A phenylalanine on one of the target's helices lies at the heart of this site, touched by several side chains of the starting binder and surrounded by leucines, prolines and other aromatic rings. The target is a globin-like superfamily protein from Sulfurospirillum, and the binder is a three-helix minibinder of 67 residues. All the structures and binding effects described here come from computation, and none is measured.

Target sequence: MCNGHHFLHKPSVAKKSESLQWSPINLKAPLPSIILPKPDFLAKIGAETIHKIVLHHHRLLQKSAVAQMYPSDEAHFMEGVTKASHFLIQALGGEKTYTFSYGPPSLCRTHAPFAIDDEARVVWLMAYKQTLHDLDFPKELIGEFWNWIEPFSMRMVNRRSTSVPMKRFLYEDMKEEFGIL

Starting binder sequence: MRDYSEEELAAIQYRYPEFLKAFRSGEPLSEILRRFLQSGDPYAEEAAILVLAAHFGMPPFSPDDDD

Predicted structure:
Amino acid sequence: MCNGHHFLHKPSVAKKSESLQWSPINLKAPLPSIILPKPDFLAKIGAETIHKIVLHHHRLLQKSAVAQMYPSDEAHFMEGVTKASHFLIQALGGEKTYTFSYGPPSLCRTHAPFAIDDEARVVWLMAYKQTLHDLDFPKELIGEFWNWIEPFSMRMVNRRSTSVPMKRFLYEDMKEEFGIL
Amino acid sequence: MRDYSEEELAAIQYRYPEFLKAFRSGEPLSEILRRFLQSGDPYAEEAAILVLAAHFGMPPFSPDDDD
Repeated sequence: MCNGHHFLHKPSVAKKSESLQWSPINLKAPLPSIILPKPDFLAKIGAETIHKIVLHHHRLLQKSAVAQMYPSDEAHFMEGVTKASHFLIQALGGEKTYTFSYGPPSLCRTHAPFAIDDEARVVWLMAYKQTLHDLDFPKELIGEFWNWIEPFSMRMVNRRSTSVPMKRFLYEDMKEEFGIL
Repeated sequence: MRDYSEEELAAIQYRYPEFLKAFRSGEPLSEILRRFLQSGDPYAEEAAILVLAAHFGMPPFSPDDDD
């Protein structure tokens, strides 16, 4: 049985707007590649820093335009934060704390019928920008983190115009926002 | 995450047993993810992205808001 046994249902009715269309996107459509941070990234920032990032990011989202996607109950909220933190630490080459608590990673939870448009993506992504600032994240490592999270954010979108590209927030264009020369 | 065609979903799911086999053999999760993301196989890449999104992306939310 898949972990996360409660599958979210696919949409039953497409939402229509001038700027958004519900449409299948071919896997070969040109989306940027996802390249994880290098193997030494975790050693440079430490697992505790990853946990602080995940928690702070979730706290910002909890009070944002996408707050309804997150539990209002503190215990359930923190359970989700802890699980995501353990997963990210292990995905970056850290201790097997996710596997120890939850078993092997699963695809079952990827069928959620959330309406995630580009606006929601930008909220999610900009919460990371604020998190890196608020935690005084090492400026020389911001690019390595940002360069995987920004294109990854595009892969979460399931409601977009097929004729209008999603806006990019490339690290080179964001340097001033991060306080870098 | 987008809706997949039946064929796309089957192709992605076909790559997942290889992912699990590598995991069970003791290959670190980080190395499996990097290898799949850099494979040049769009279905293996998508399988890795779905694993990342399921565990690190926006969490599941149950309301039917795709109207």

That central phenylalanine is the target's F87. Each mutant carries one change to the binder and is compared with the parent, the best design up to that point.

Problem: What does P59T do in the loop after the binder's third helix?

Solution: It is predicted to be harmless. The proline rests against the target's Y70, whereas threonine meets M69 and F114, and the binder's M58 gains a backbone hydrogen bond to Y70. The loop seems to trade one set of contacts for a comparable one. The parent keeps proline.

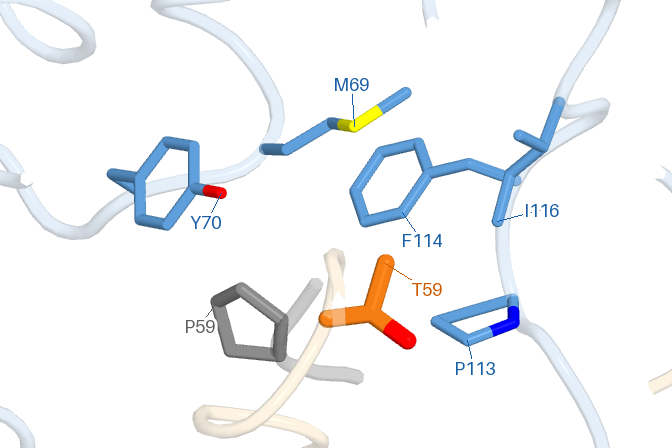
P59T beside the target's M69, Y70 and F114, with the old side chain gray, the new one orange and target residues blue. Each close-up shows one of several predicted models, with close polar atoms joined by dashes; only those that persist from model to model count as bonds in the text.

Problem: How does H55E, in the third helix, fare?

Solution: The mutant is level with the parent in silico. Both side chains touch the target's F87 and hydrogen-bond to Y98. Glutamate gives up histidine's contact with P105 and its bond to the S106 backbone, but forms salt bridges with K83 and R109. These nearby positive charges probably offset the losses. Histidine stays.

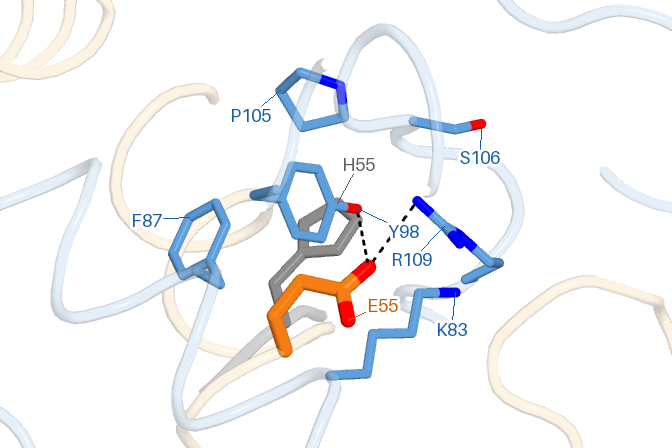
H55E with the target's K83, F87, Y98 and R109.

Problem: What follows from L29Y in the second helix?

Solution: This mutant underperforms in silico and is dropped. Leucine fits against the target's F87, Q90 and A91. Tyrosine loses A91, reaching instead to P105 and hydrogen-bonding to T99, while the binder's H55 loses its bond to the S106 backbone. The long ring may fit this helical surface less well, a cost the new hydrogen bond does not repay.

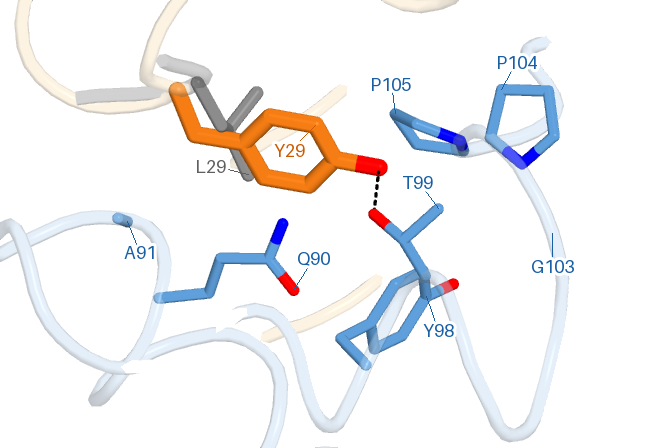
L29Y with the target's Q90, A91, T99 and P105.

Problem: Does R34I, further along that helix, alter predicted affinity?

Solution: No appreciable effect is expected. Arginine lies along the target's L36 and P39 and hydrogen-bonds to the P37 backbone. Isoleucine retains only L36, and the binder settles somewhat differently. Nonpolar contact with L36 may be enough here, but the parent keeps arginine.

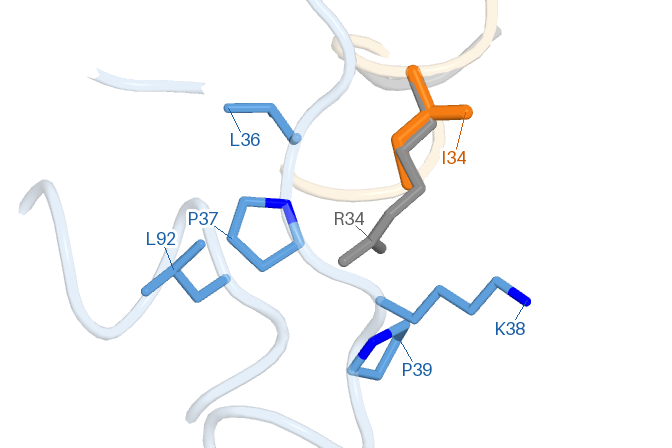
R34I with the target's L36, P37 and P39.

Problem: What happens with F61N in the binder's C-terminal tail?

Solution: The change is predicted to be harmless and is not kept. Phenylalanine has no lasting contact with the target, so removing the ring sacrifices little. Asparagine touches the target's F114, and the binder's Y4 and E8 pick up I25, without a net benefit.

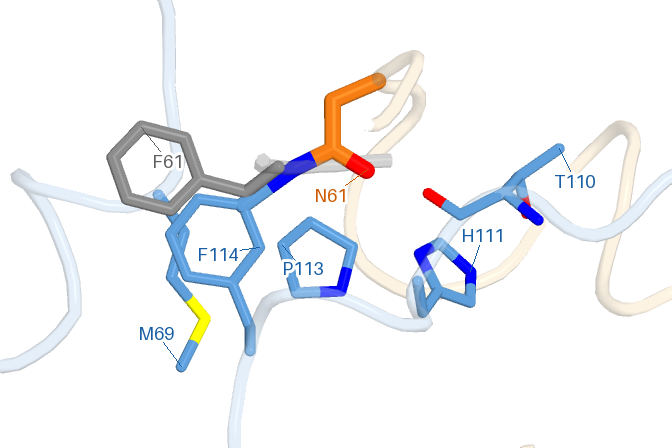
F61N near the target's M69, P113 and F114, with the old binder overlaid on the new pose.

Problem: What is the effect of D67F at the binder's last residue?

Solution: In silico it is neutral, so aspartate remains. Neither side chain engages the target steadily, although the binder's F61 now touches the target's A112 and P113. A hydrophobic ring presumably offers little without a surface to bury itself against.

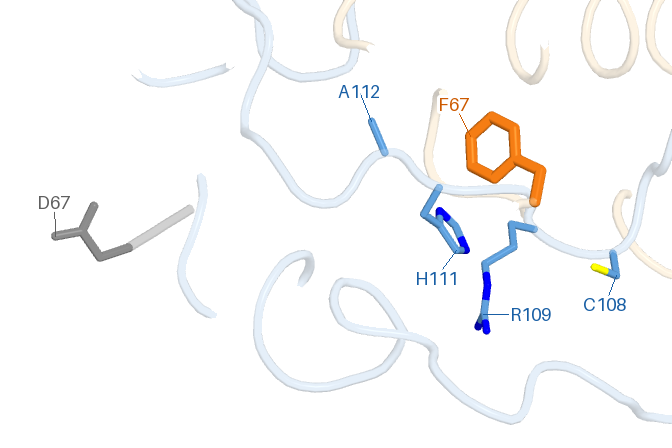
D67F near the target's C108, R109, H111 and A112, with the old binder overlaid on the new pose.

Problem: How does F61D compare with the parent?

Solution: The two are expected to bind about equally, and the parent stands. Aspartate forms a salt bridge with the target's K83, where phenylalanine has no regular partner. An ion pair on a mobile tail may be worth little, since water competes for both charges.

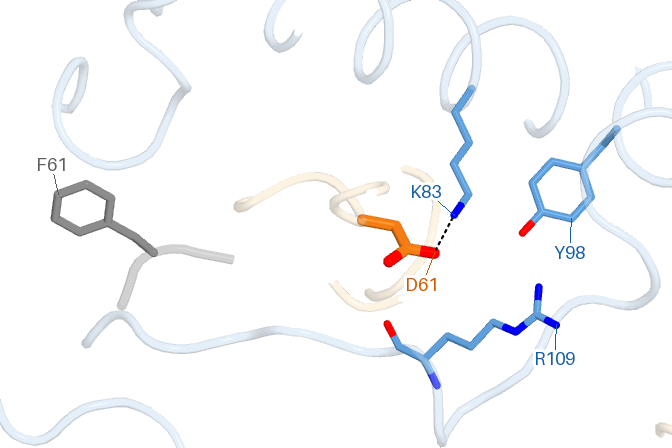
F61D with the target's K83, Y98 and R109, the old binder overlaid on the new pose.

Problem: What comes of Y16F in the first helix?

Solution: Losing the hydroxyl is predicted to be harmless. Tyrosine hydrogen-bonds to the backbone of the target's P105 and touches S106 and L107. Phenylalanine holds only L107, while the binder repositions and its E8 bonds to the target's I25 backbone. The tyrosine's bond appears dispensable or replaceable, though tyrosine is retained.

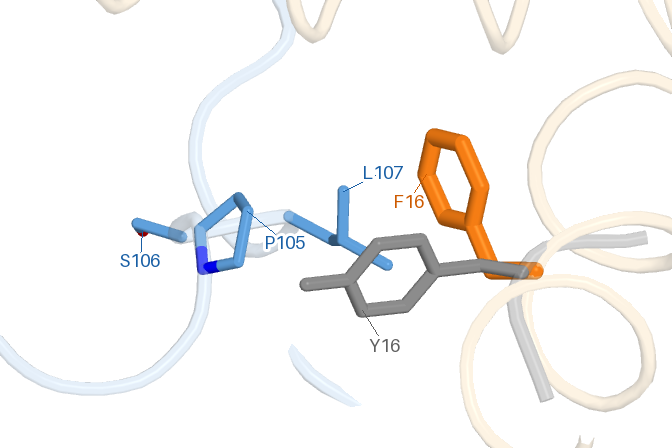
Y16F with the target's P105, S106 and L107.

Problem: Does reversing a charge in the tail with D66R matter?

Solution: Predicted affinity hardly moves, and the change is set aside. Neither residue finds a stable partner on the target, so the charge probably faces solvent. New contacts between the binder's N-terminus and the target's S23, P24 and I25 bring no overall gain.

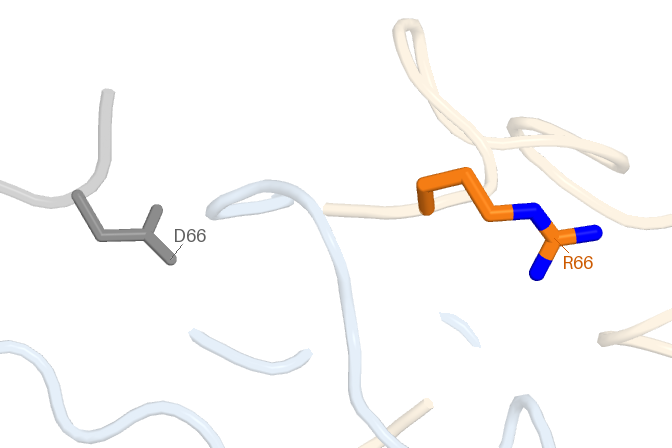
D66R, with the old binder overlaid on the new pose and no target residue near enough to draw.

Problem: And what of D67N?

Solution: This mutant matches the parent in silico and does not replace it. Asparagine, like aspartate, makes no persistent target contact. Acidic, neutral polar and aromatic residues all fare alike here, as one would expect of a free chain end.

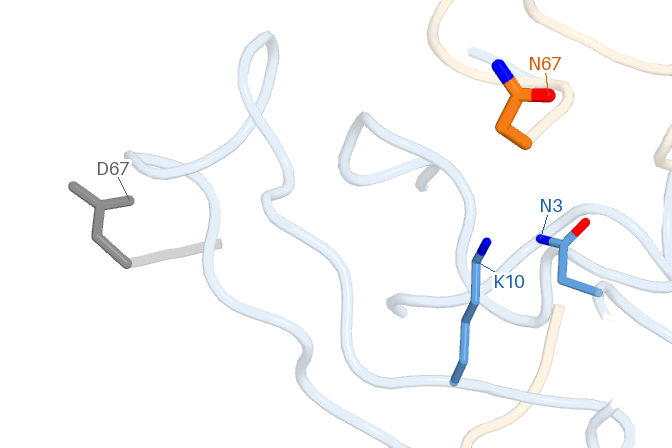
D67N near the target's N3 and K10, with the old binder overlaid on the new pose.

Problem: What does E8Q do in the first helix?

Solution: It outperforms the parent in silico. Glutamate touches the target's L27, whereas glutamine has no steady contact in this mutant, and the binder sits differently. Removing a charge near a nonpolar residue could help, but the contacts do not explain the gain. The E8Q mutant becomes the parent.

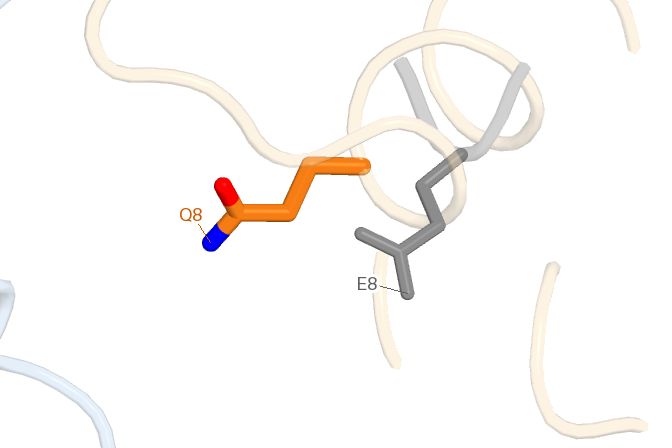
E8Q, with the old binder overlaid on the new pose and no target residue near enough to draw.

Problem: How does the new parent respond to L52K in the third helix?

Solution: The change is expected to reduce affinity sharply and is discarded. Leucine nestles against the target's F87 and F152. With lysine, the binder can no longer be placed reliably, so its new contacts are unknown. The likely cause is the cost of burying a positive charge in a nonpolar pocket.

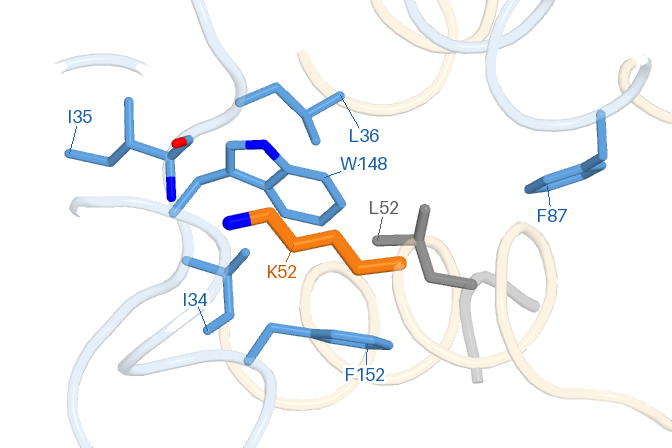
L52K overlaid on the parent's pose, with the target's L36, F87, W148 and F152.

Problem: What is the result of F56L, one helical turn further on?

Solution: F56L is expected to enhance affinity. Phenylalanine reaches the target's F87, L88, W124, Y128, W148, I149 and F152. Leucine keeps F87, L88 and F152, adds A84 and lets go of the rest, and the binder's H55 loses its bond to the S106 backbone. The ring may crowd a pocket that a smaller hydrophobe occupies comfortably, so more contacts need not mean a better fit. The parent is now E8Q/F56L.

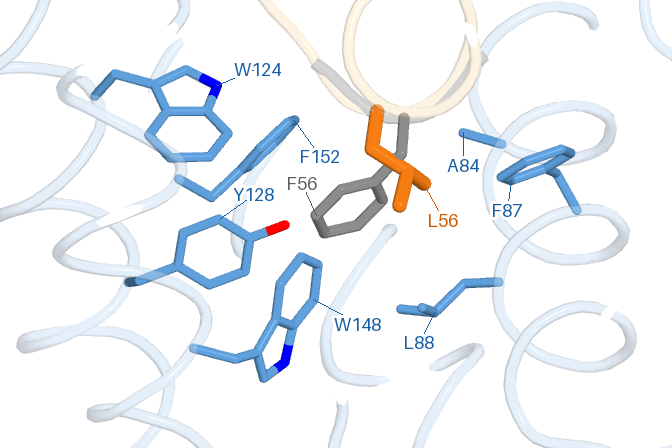
F56L with the target's A84, F87, L88, W124, W148 and F152.

Problem: What does L29G do to the second helix's place in the complex?

Solution: It is predicted to be very harmful, and leucine stays. Glycine loses the target's F87 and only grazes Q90 and A91. The binder moves, its F23 leaving the target's T99 and its S30 leaving A91. Glycine probably leaves a gap and may also loosen the helix. Since tyrosine underperforms too, the position seems to suit a medium-sized aliphatic side chain.

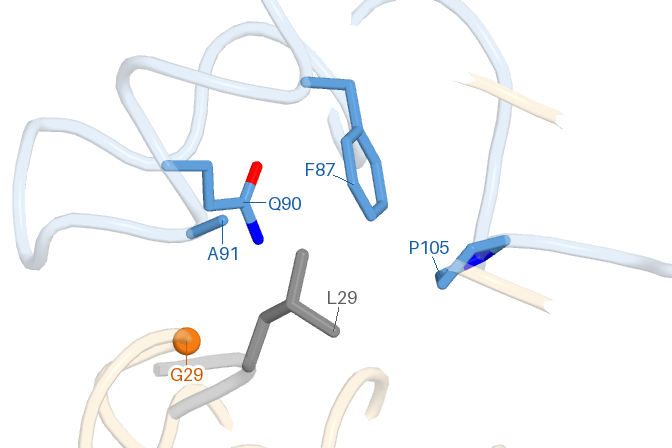
L29G with the target's F87, Q90, A91 and P105.

Problem: What does the extra carbon of V51I do in the third helix?

Solution: It makes no real difference in silico, so valine is kept. Both residues meet the target's F87 and P105, but isoleucine loses L107. The binder adjusts, its Y16 losing a bond to the L107 backbone while its D3 pairs with the target's R160. The added bulk seems to be absorbed by this rearrangement.

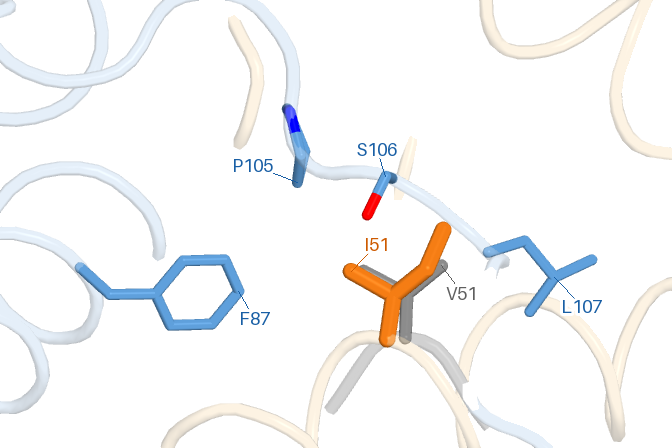
V51I with the target's F87, P105 and L107.

Problem: How does M58L fare, just beyond the third helix?

Solution: The swap is predicted to be harmless and is not carried forward. Methionine sits among the target's V66, M69, Y70, I116, A120 and W124. Leucine keeps them all and adds M156 as the binder resettles. This hydrophobic pocket apparently accepts either shape.

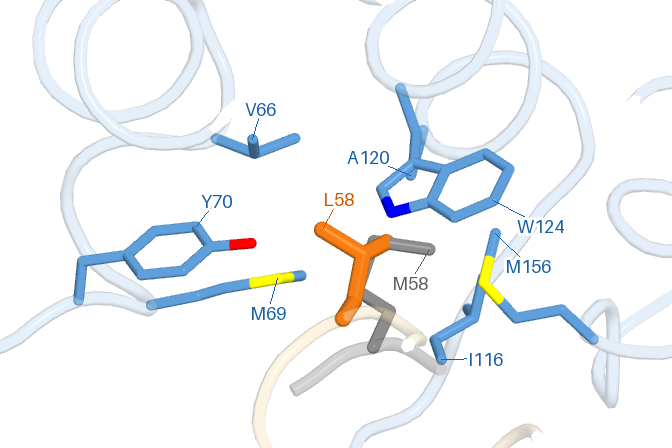
M58L with the target's V66, M69, Y70, I116, W124 and M156.

Problem: What happens when A53L enlarges a side chain on the third helix?

Solution: Affinity is expected to stay about the same. Alanine touches the target's F152, and leucine extends to R155 and M156 as well, while the binder's S5 loses the target's P24. There seems to be room here, but little reward for filling it. Alanine remains.

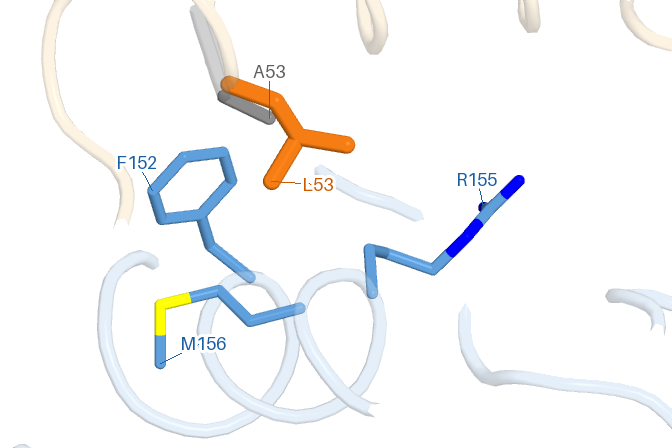
A53L with the target's F152, R155 and M156.

Problem: What effect does R2K have at the binder's N-terminus?

Solution: The mutant ties with the parent in silico and is not adopted. Arginine has no consistent target contact, and lysine merely brushes the target's W22. Exchanging positive side chains at the edge of the interface would be expected to do little.

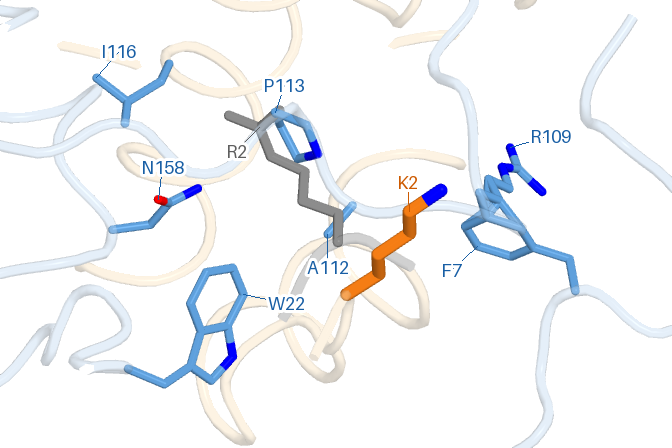
R2K near the target's F7, W22, R109 and P113.

The best design overall is E8Q/F56L, which outperforms the starting binder in silico and has a confidently predicted interface. In its final model, the binder's Q8 touches the target's I25.

Final binder sequence: MRDYSEEQLAAIQYRYPEFLKAFRSGEPLSEILRRFLQSGDPYAEEAAILVLAAHLGMPPFSPDDDD

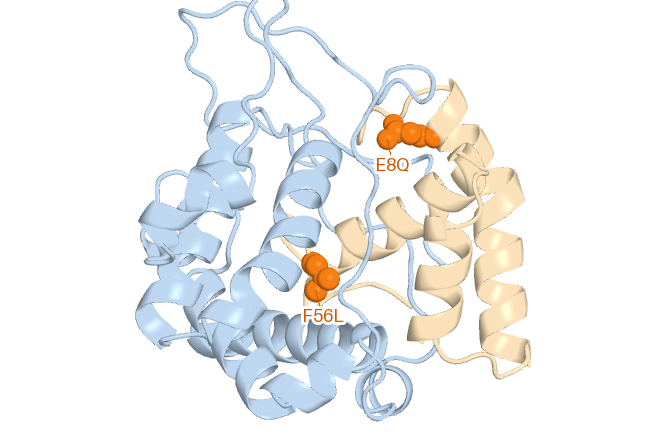
The final complex, with the target pale blue, the binder pale orange and the changed side chains, Q8 and L56, as orange spheres.

The predictions favor well-fitted aliphatic side chains around the target's F87. Binder positions 29, 52 and 56 appear to carry the interface, each doing best with leucine among the residues tried: 29 against F87, Q90 and A91, 52 against F87 and F152, and 56 against A84, F87, L88 and F152. They disfavor lysine at 52, glycine or tyrosine at 29, and the larger phenylalanine at 56.

Around this core, the models accept valine or isoleucine at 51, alanine or leucine at 53, methionine or leucine at 58, and tyrosine or phenylalanine at 16. Position 55 takes histidine or glutamate, both of which hydrogen-bond to the target's Y98. Glutamine is preferred to glutamate at 8, for unclear reasons. The changes tried at either end of the chain bring no predicted gain, even with a new salt bridge, so the predictions favor attending first to the fit of the hydrophobic core.